Student: The target is a bacterial phosphoesterase: MKIAIMSDIHDNIWNLERALQQVQDQEARTLLFLGDFCAPFTLDQLARGFSGPIHAILGNNDGDPLLLSRIAGEHPHVTLHGHVAELTFEGVKIAMNHYPEIARGLAHSRLYDAVFSGHDHQRYHQKVENTLWANPGEVMGRFGKPSFGIFLTGDLSFVHVDIDLSRRVAGHSQ

The starting binder is: MEYFDEDEIMEFIRRLLSYYRRYPGAFSGLSDDDLLRTARKVFRKNPNYSPYDVYNEAKYLLQ

Co-folded model of the target and the binder:
Amino acid sequence: MKIAIMSDIHDNIWNLERALQQVQDQEARTLLFLGDFCAPFTLDQLARGFSGPIHAILGNNDGDPLLLSRIAGEHPHVTLHGHVAELTFEGVKIAMNHYPEIARGLAHSRLYDAVFSGHDHQRYHQKVENTLWANPGEVMGRFGKPSFGIFLTGDLSFVHVDIDLSRRVAGHSQ
Amino acid sequence: MEYFDEDEIMEFIRRLLSYYRRYPGAFSGLSDDDLLRTARKVFRKNPNYSPYDVYNEAKYLLQ
Repeated sequence: MKIAIMSDIHDNIWNLERALQQVQDQEARTLLFLGDFCAPFTLDQLARGFSGPIHAILGNNDGDPLLLSRIAGEHPHVTLHGHVAELTFEGVKIAMNHYPEIARGLAHSRLYDAVFSGHDHQRYHQKVENTLWANPGEVMGRFGKPSFGIFLTGDLSFVHVDIDLSRRVAGHSQ
Repeated sequence: MEYFDEDEIMEFIRRLLSYYRRYPGAFSGLSDDDLLRTARKVFRKNPNYSPYDVYNEAKYLLQ
């Protein structure tokens, strides 16, 4: 199964649209969102731009969780898990937490095959014992080139995909 | 792309206002035009603010 991993939109609705076009091109079956929408209506944009299951958690800048929950409730394919998610896809155990320090602890627990985090806006992936720990980078693009991740449950591989800033999006001239 | 320009801020807020009209009570008594005008002033004083920060401060100032 191909899973798209996104984090840290920070109101960049234009890069979100670009990323969603590229996630569609990748033919991802599921999307995991690691927090920091920030404006709640960007969850609606995410949900309208990806038709497969979406599993989302909250980040440190998601300050209106009640409105985020109401918006998620309008989209049957969206599950908002709060601050942590534990998921299983084809026997692959995944944990999600926005904070790298907590994600590091989850990775050391040996309870999961993969752990995903955001927050620091840096892309990386590494093994902690036999657990993959990855950060997909930021959709926003504030601290570097914006990116998302692609995770394959079959071999536990993770790759970063640069968000292509040349893609045309509505209402944005560059 | 580290910071948003004024056109991006204003387009973001227009999209937000269009979406939030579906949630009565959130904007009761606030004019869209007053909010957009105030948001532009907030952004010009705080060019490092995110679009949602600009919106929230503009809304707060008008209440």

Every structure and outcome here is a prediction, with nothing measured.

Is the binder mutation L16Y harmful or helpful?

Tutor: Harmful, the predictions suggest. L16, in the binder's first helix, rests against target F41. Tyrosine keeps that contact, so the contacts alone don't explain the loss.

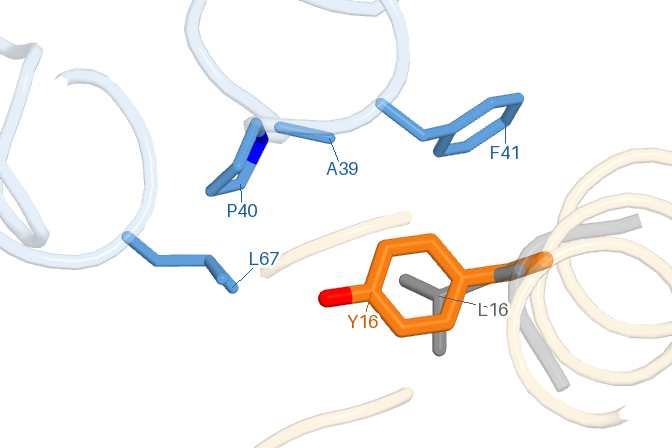
L16Y near target A39, P40, F41 and L67, with the old side chain gray, the new one orange and target residues blue. The close-ups each come from a single predicted structure, whose polar contacts are dashed; the description keeps to bonds found in a majority of the models.

Student: Does E2D make the binder stick better?

Tutor: No, predicted binding stays roughly where it was. The loop residue E2 only grazes target M140, G141 and R142, so little seems lost when the shorter aspartate makes no lasting contact. The starting design remains the parent.

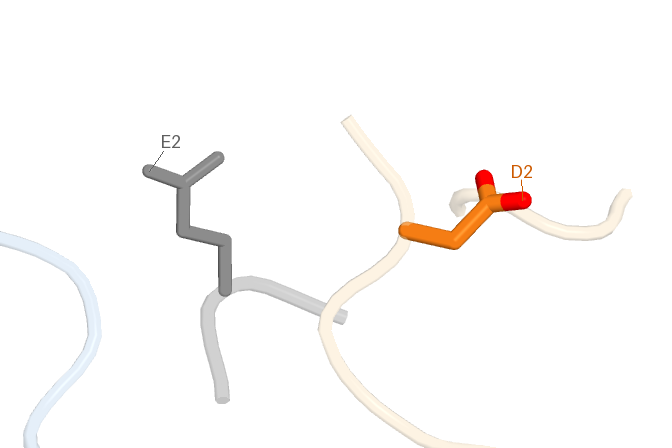
E2D, with the old binder overlaid on the new pose and no target residue close enough to draw.

Student: How do E2Q, E8T and Y19N together alter the interaction?

Tutor: The predicted interaction is diminished. In the first helix, Y19 lies against target F41, D44 and I71. Asparagine keeps F41 and hydrogen-bonds to D44, but loses I71. T8 still hydrogen-bonds to target H172 without packing against it, and Q2 has no stable contact. Losing the ring at 19 may matter, but that mutation isn't isolated.

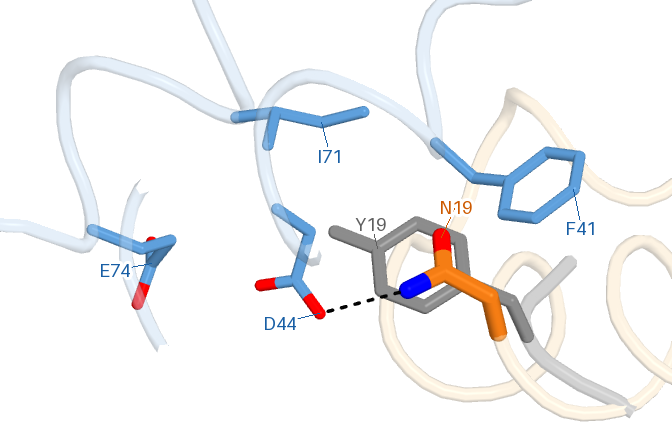
Y19N with target F41, D44, I71 and E74.

Student: Would you rate M1E, L16M and Y23H together as positive, negative or null for affinity?

Tutor: Null, by prediction. The flexible M16 preserves the contact with target F41. H23 gives up the tyrosine's hydrogen bond to target E74, and E1 loses a faint contact with target R142, at no evident net cost.

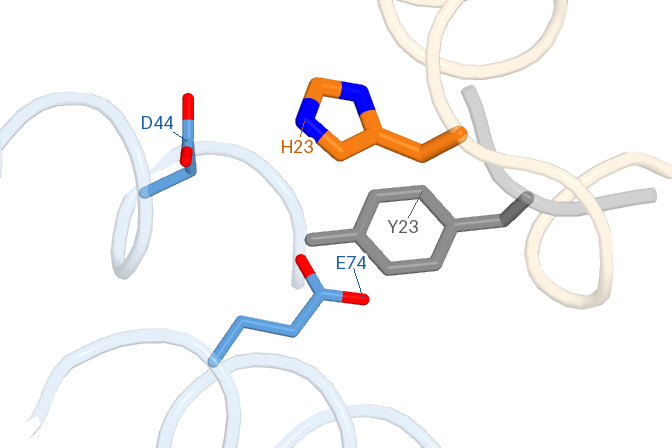
Y23H near target D44 and E74, with the old binder overlaid on the new pose.

Student: Does F4L hurt or help?

Tutor: It is predicted to hurt. From its loop, F4 nestles against target D11, N12, W14 and M140, while leucine reaches only W14. A broad aromatic ring probably fills this site better.

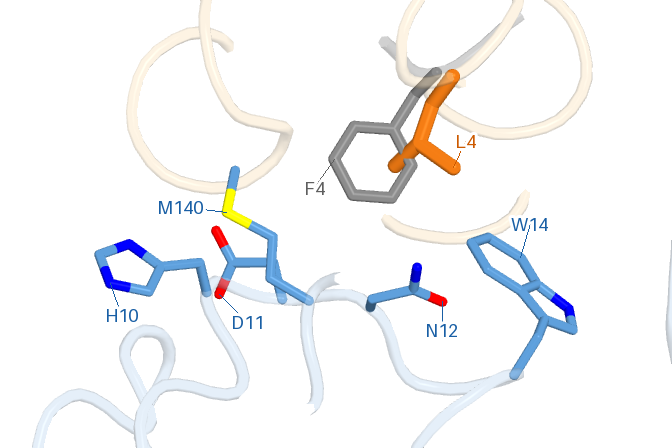
F4L with target H10, D11, N12, W14 and M140.

Student: Does L16F improve binding?

Tutor: No, it makes modelled binding worse, although the ring still meets target F41. With tyrosine also worse, and methionine tolerated in combination, I infer that this spot suits an aliphatic chain better than a rigid ring.

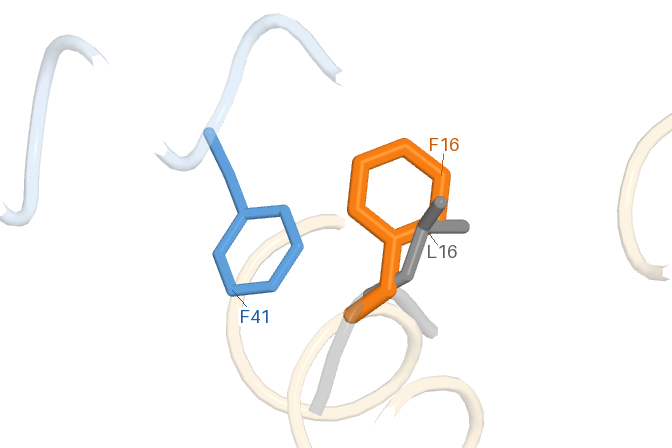
L16F beside target F41.

Student: What does E8V do to the interaction?

Tutor: It weakens the computed interaction. E8, in the first helix, lies against target W14 and H172 and hydrogen-bonds to the histidine. Valine retains only W14. Its nonpolar side chain and poor helix-forming tendency could both contribute.

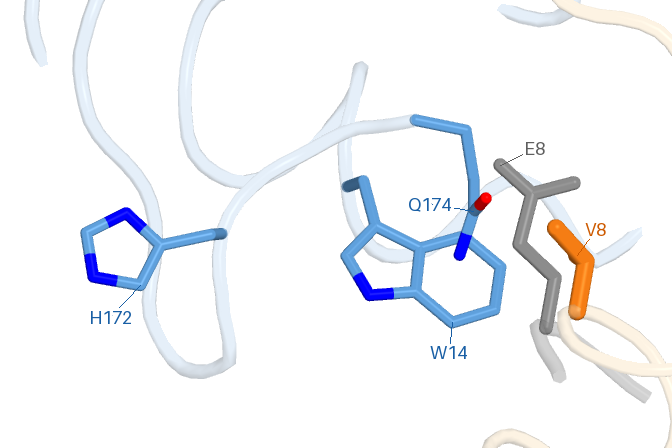
E8V with target W14, H172 and Q174.

Student: How do M1Q, E8N and Y20L rate for affinity?

Tutor: Null, as far as the predictions go. N8 keeps target W14 but loses H172, L20 only skims target L67, and Q1 makes no lasting contact. Binder Y23 gains target I71, which may compensate. The H172 hydrogen bond thus seems dispensable in this combination.

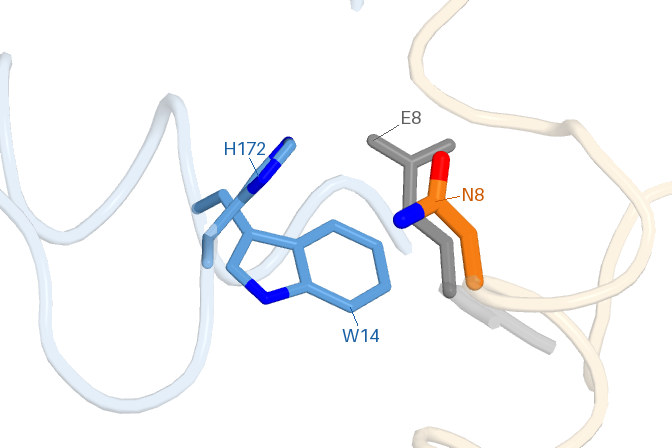
E8N with target W14 and H172.

Student: Is the variant with E8P, F12V and Y19K harmful or helpful?

Tutor: Very harmful, by prediction. No reliable pose emerges, so its contacts are unknown. In the parent, F12 sits against target D11, I13, A39 and F41. Shrinking it, putting proline in the same helix and swapping the ring at 19 for a charge could each do damage.

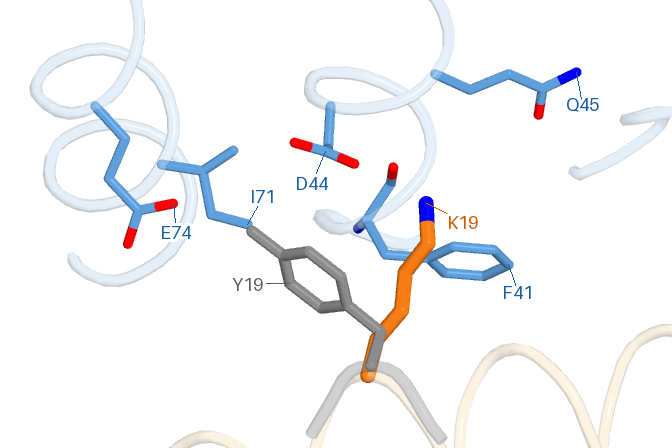
Y19K, overlaid on the earlier design's pose, with target F41, D44, Q45, I71 and E74.

Student: Does Y20W give a tighter hold?

Tutor: No, expected binding is about the same. Either ring at this helix position leans on target L67, and the larger one finds no new partner.

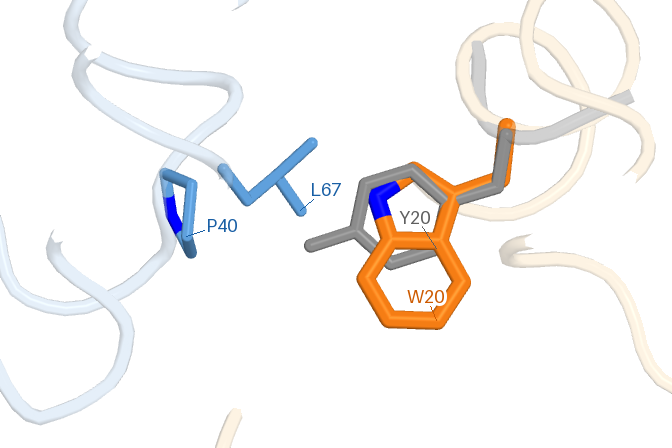
Y20W with target P40 and L67.

Student: How does E2Q alone alter the interaction?

Tutor: It leaves the predicted interaction essentially unaltered, losing only glancing contacts with target M140, G141 and R142. That points toward E8T, Y19N or both in the earlier variant containing E2Q.

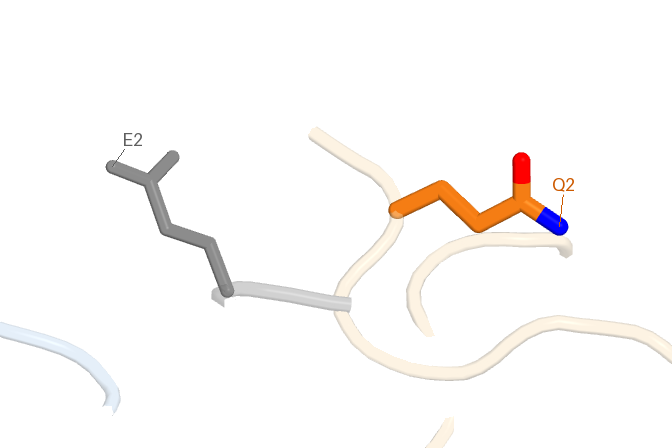
E2Q, with the old binder overlaid on the new pose and no target residue near enough to show.

Student: Rate E11W, L16M and Y23A together for affinity.

Tutor: Negative, according to the predictions. In the first helix, E11 touches target W14, and tryptophan adds target I13, A170 and G171. However, binder R15 loses I13, and A23 cannot hydrogen-bond to target E74. M16 keeps target F41. Wider contact at one position doesn't guarantee an overall gain.

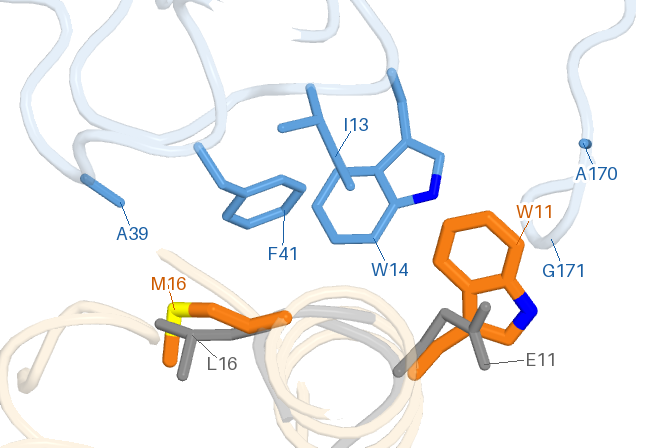
E11W and L16M with target I13, W14, A39, F41, A170 and G171.

Student: Are F4Y, Y19F and G25E together harmful or helpful?

Tutor: Helpful, the predictions suggest, and this variant becomes the parent. Y4 keeps a ring against target N12, W14 and M140 while adding hydrogen bonds to the backbone of H10 and N12. F19 holds target F41, D44 and I71 without a hydroxyl. In the loop, where glycine made no stable contact, E25 forms a salt bridge with target R70. These changes are all plausible, but the credit can't be divided.

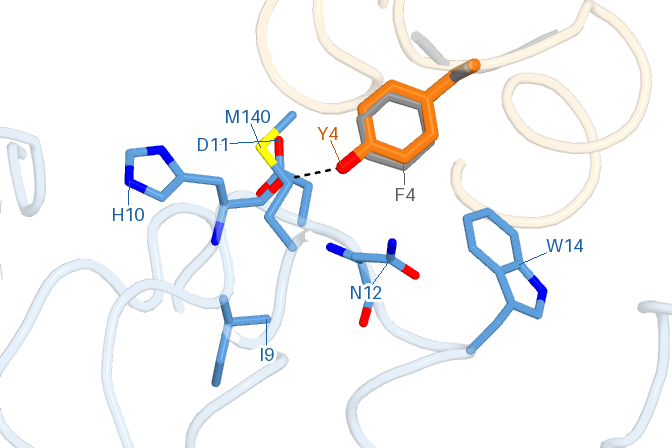
F4Y with target I9, H10, D11, N12, W14 and M140.

Student: Do Y3S, E8R and F12M make this parent stick better?

Tutor: No, predicted binding is far worse. S3 loses the loop tyrosine's contacts with target M140 and R142. R8 loses target H172 and brings a positive charge near target R18. Of the phenylalanine's partners, M12 retains only target I13, and binder L16 also loses target F41. Poorer packing and repulsion may combine.

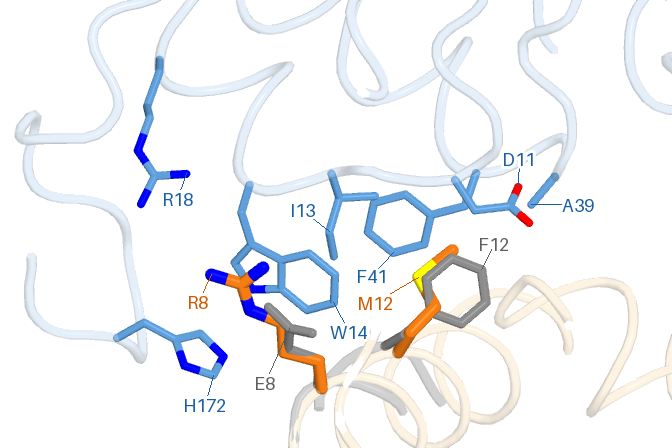
F12M and E8R with target D11, I13, W14, R18, A39, F41 and H172.

Student: How do Y3Q, Y4K and A26S change the interaction?

Tutor: The modelled interaction is greatly diminished. Q3 loses target M140 and R142, and K4 leaves the site around target N12 and W14, hydrogen-bonding to the backbone of target Q174 instead. S26, like alanine, just brushes target L67. Removing the neighboring rings is the likeliest cause.

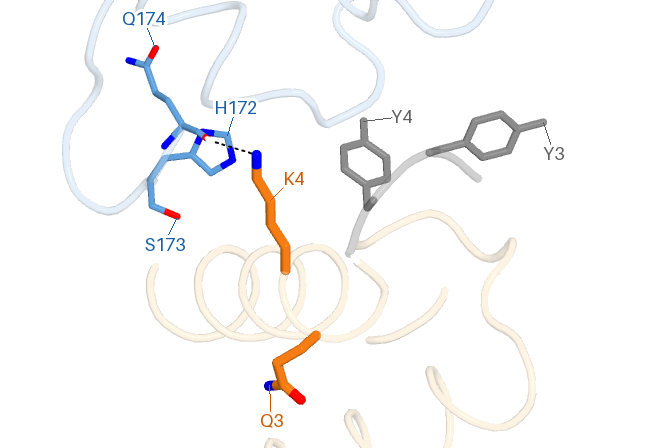
Y4K and Y3Q near target H172, S173 and Q174, with the old binder overlaid on the new pose.

Student: Are Y3D, F12Y and F19Y positive, negative or null for affinity?

Tutor: Strongly negative, by prediction. D3 trades ring packing for a salt bridge with target R142. Y12 hydrogen-bonds to target D11 but loses A39. Y19 hydrogen-bonds to target D44, while binder R22 loses its salt bridge there. The new polar contacts may not repay the lost packing and the cost of shedding water.

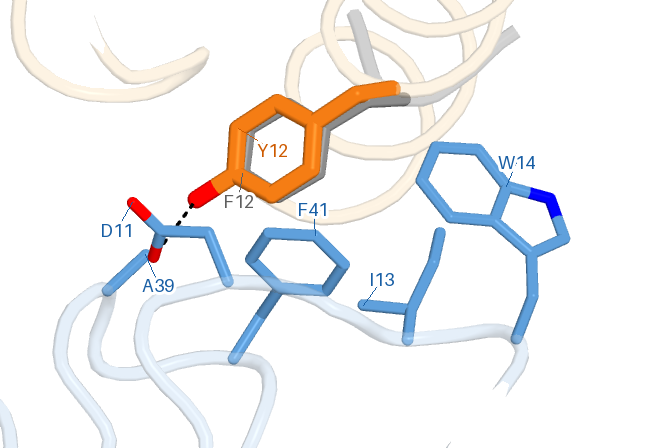
F12Y with target D11, I13, W14, A39 and F41.

Student: Do F12R, Y23W and E25D harm or help?

Tutor: They are predicted to harm severely, leaving no trustworthy pose. Arginine would put a charge where F12 meets the nonpolar target I13, A39 and F41. The other mutations could disturb Y23's hydrogen bond to target E74 and E25's salt bridge to target R70, so the cause is uncertain.

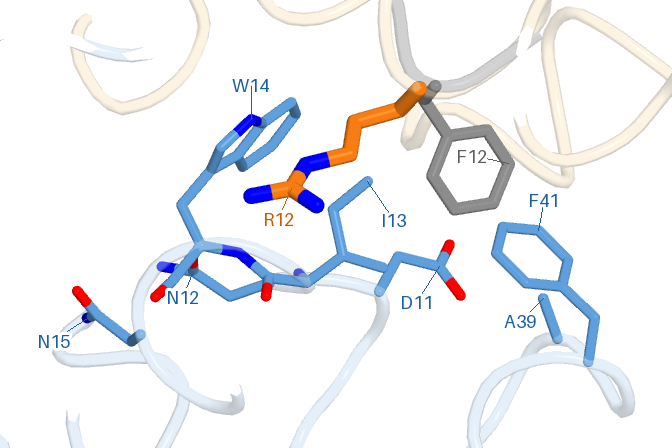
F12R, overlaid on the earlier design's pose, with target residues including D11, I13, A39 and F41.

Student: Does Y3F make the binder stick better?

Tutor: Yes, it improves predicted binding and is carried forward. The ring gives up its hydrogen bond to target R142 but now lies along G141 as well as M140 and R142. Binder R15 also regains a hydrogen bond to the backbone of target A170. Close packing on this target loop seems worth more than the hydroxyl.

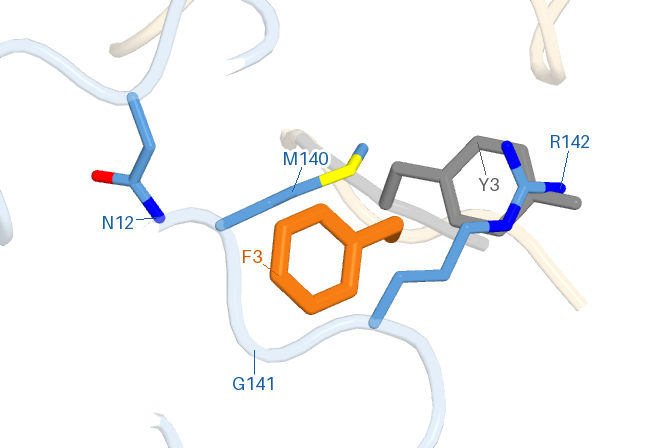
Y3F with target N12, M140, G141 and R142.

Student: How does E8L alter the interaction?

Tutor: The computed interaction is diminished. Leucine touches target W14 and H172 but cannot make glutamate's hydrogen bond, and binder R15 loses target F41. Since valine is also worse and asparagine is tolerated in combination, polarity may matter here more than any particular bond.

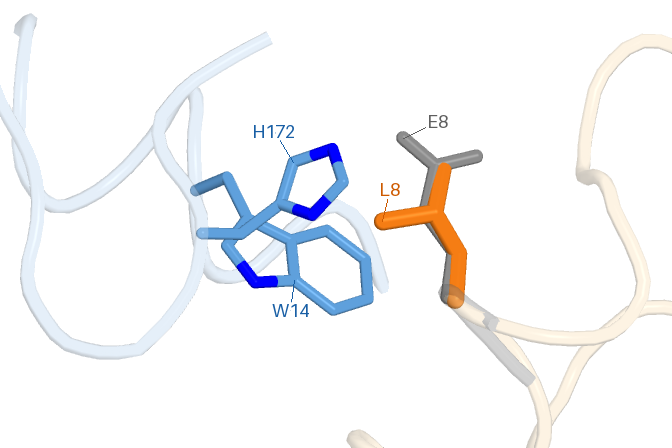
E8L with target W14 and H172.

Student: Which design comes out best overall?

Tutor: The one carrying Y3F, F4Y, Y19F and G25E. It is predicted to bind better than the start, with a confidently modelled interface: MEFYDEDEIMEFIRRLLSFYRRYPEAFSGLSDDDLLRTARKVFRKNPNYSPYDVYNEAKYLLQ

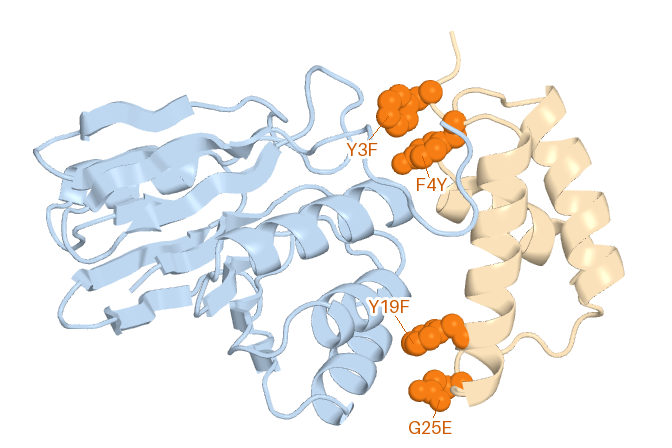
The final complex, with the target pale blue, the binder pale orange and the side chains that differ from the start as orange spheres.

Student: What does this target want from a binder?

Tutor: The predictions favor aromatic rings in the binder's opening loop: phenylalanine at 3 against target M140 to R142, and a ring at 4 beside target W14, where tyrosine can also reach the backbone. Along the first helix, they favor glutamate at 8 near target H172, and nonpolar side chains around target F41: F12, an aliphatic residue at 16 and a ring at 19. In the following loop, binder Y23 and E25 pair with target E74 and R70. The evidence for positions 12, 19, 23 and 25 comes only from combined mutations, while 1, 2 and 20 tolerate the changes tried.

The predictions argue against rings at 16, nonpolar residues at 8 and removing the rings at 3 and 4. They also favor keeping F12, since every variant that replaces it fares far worse.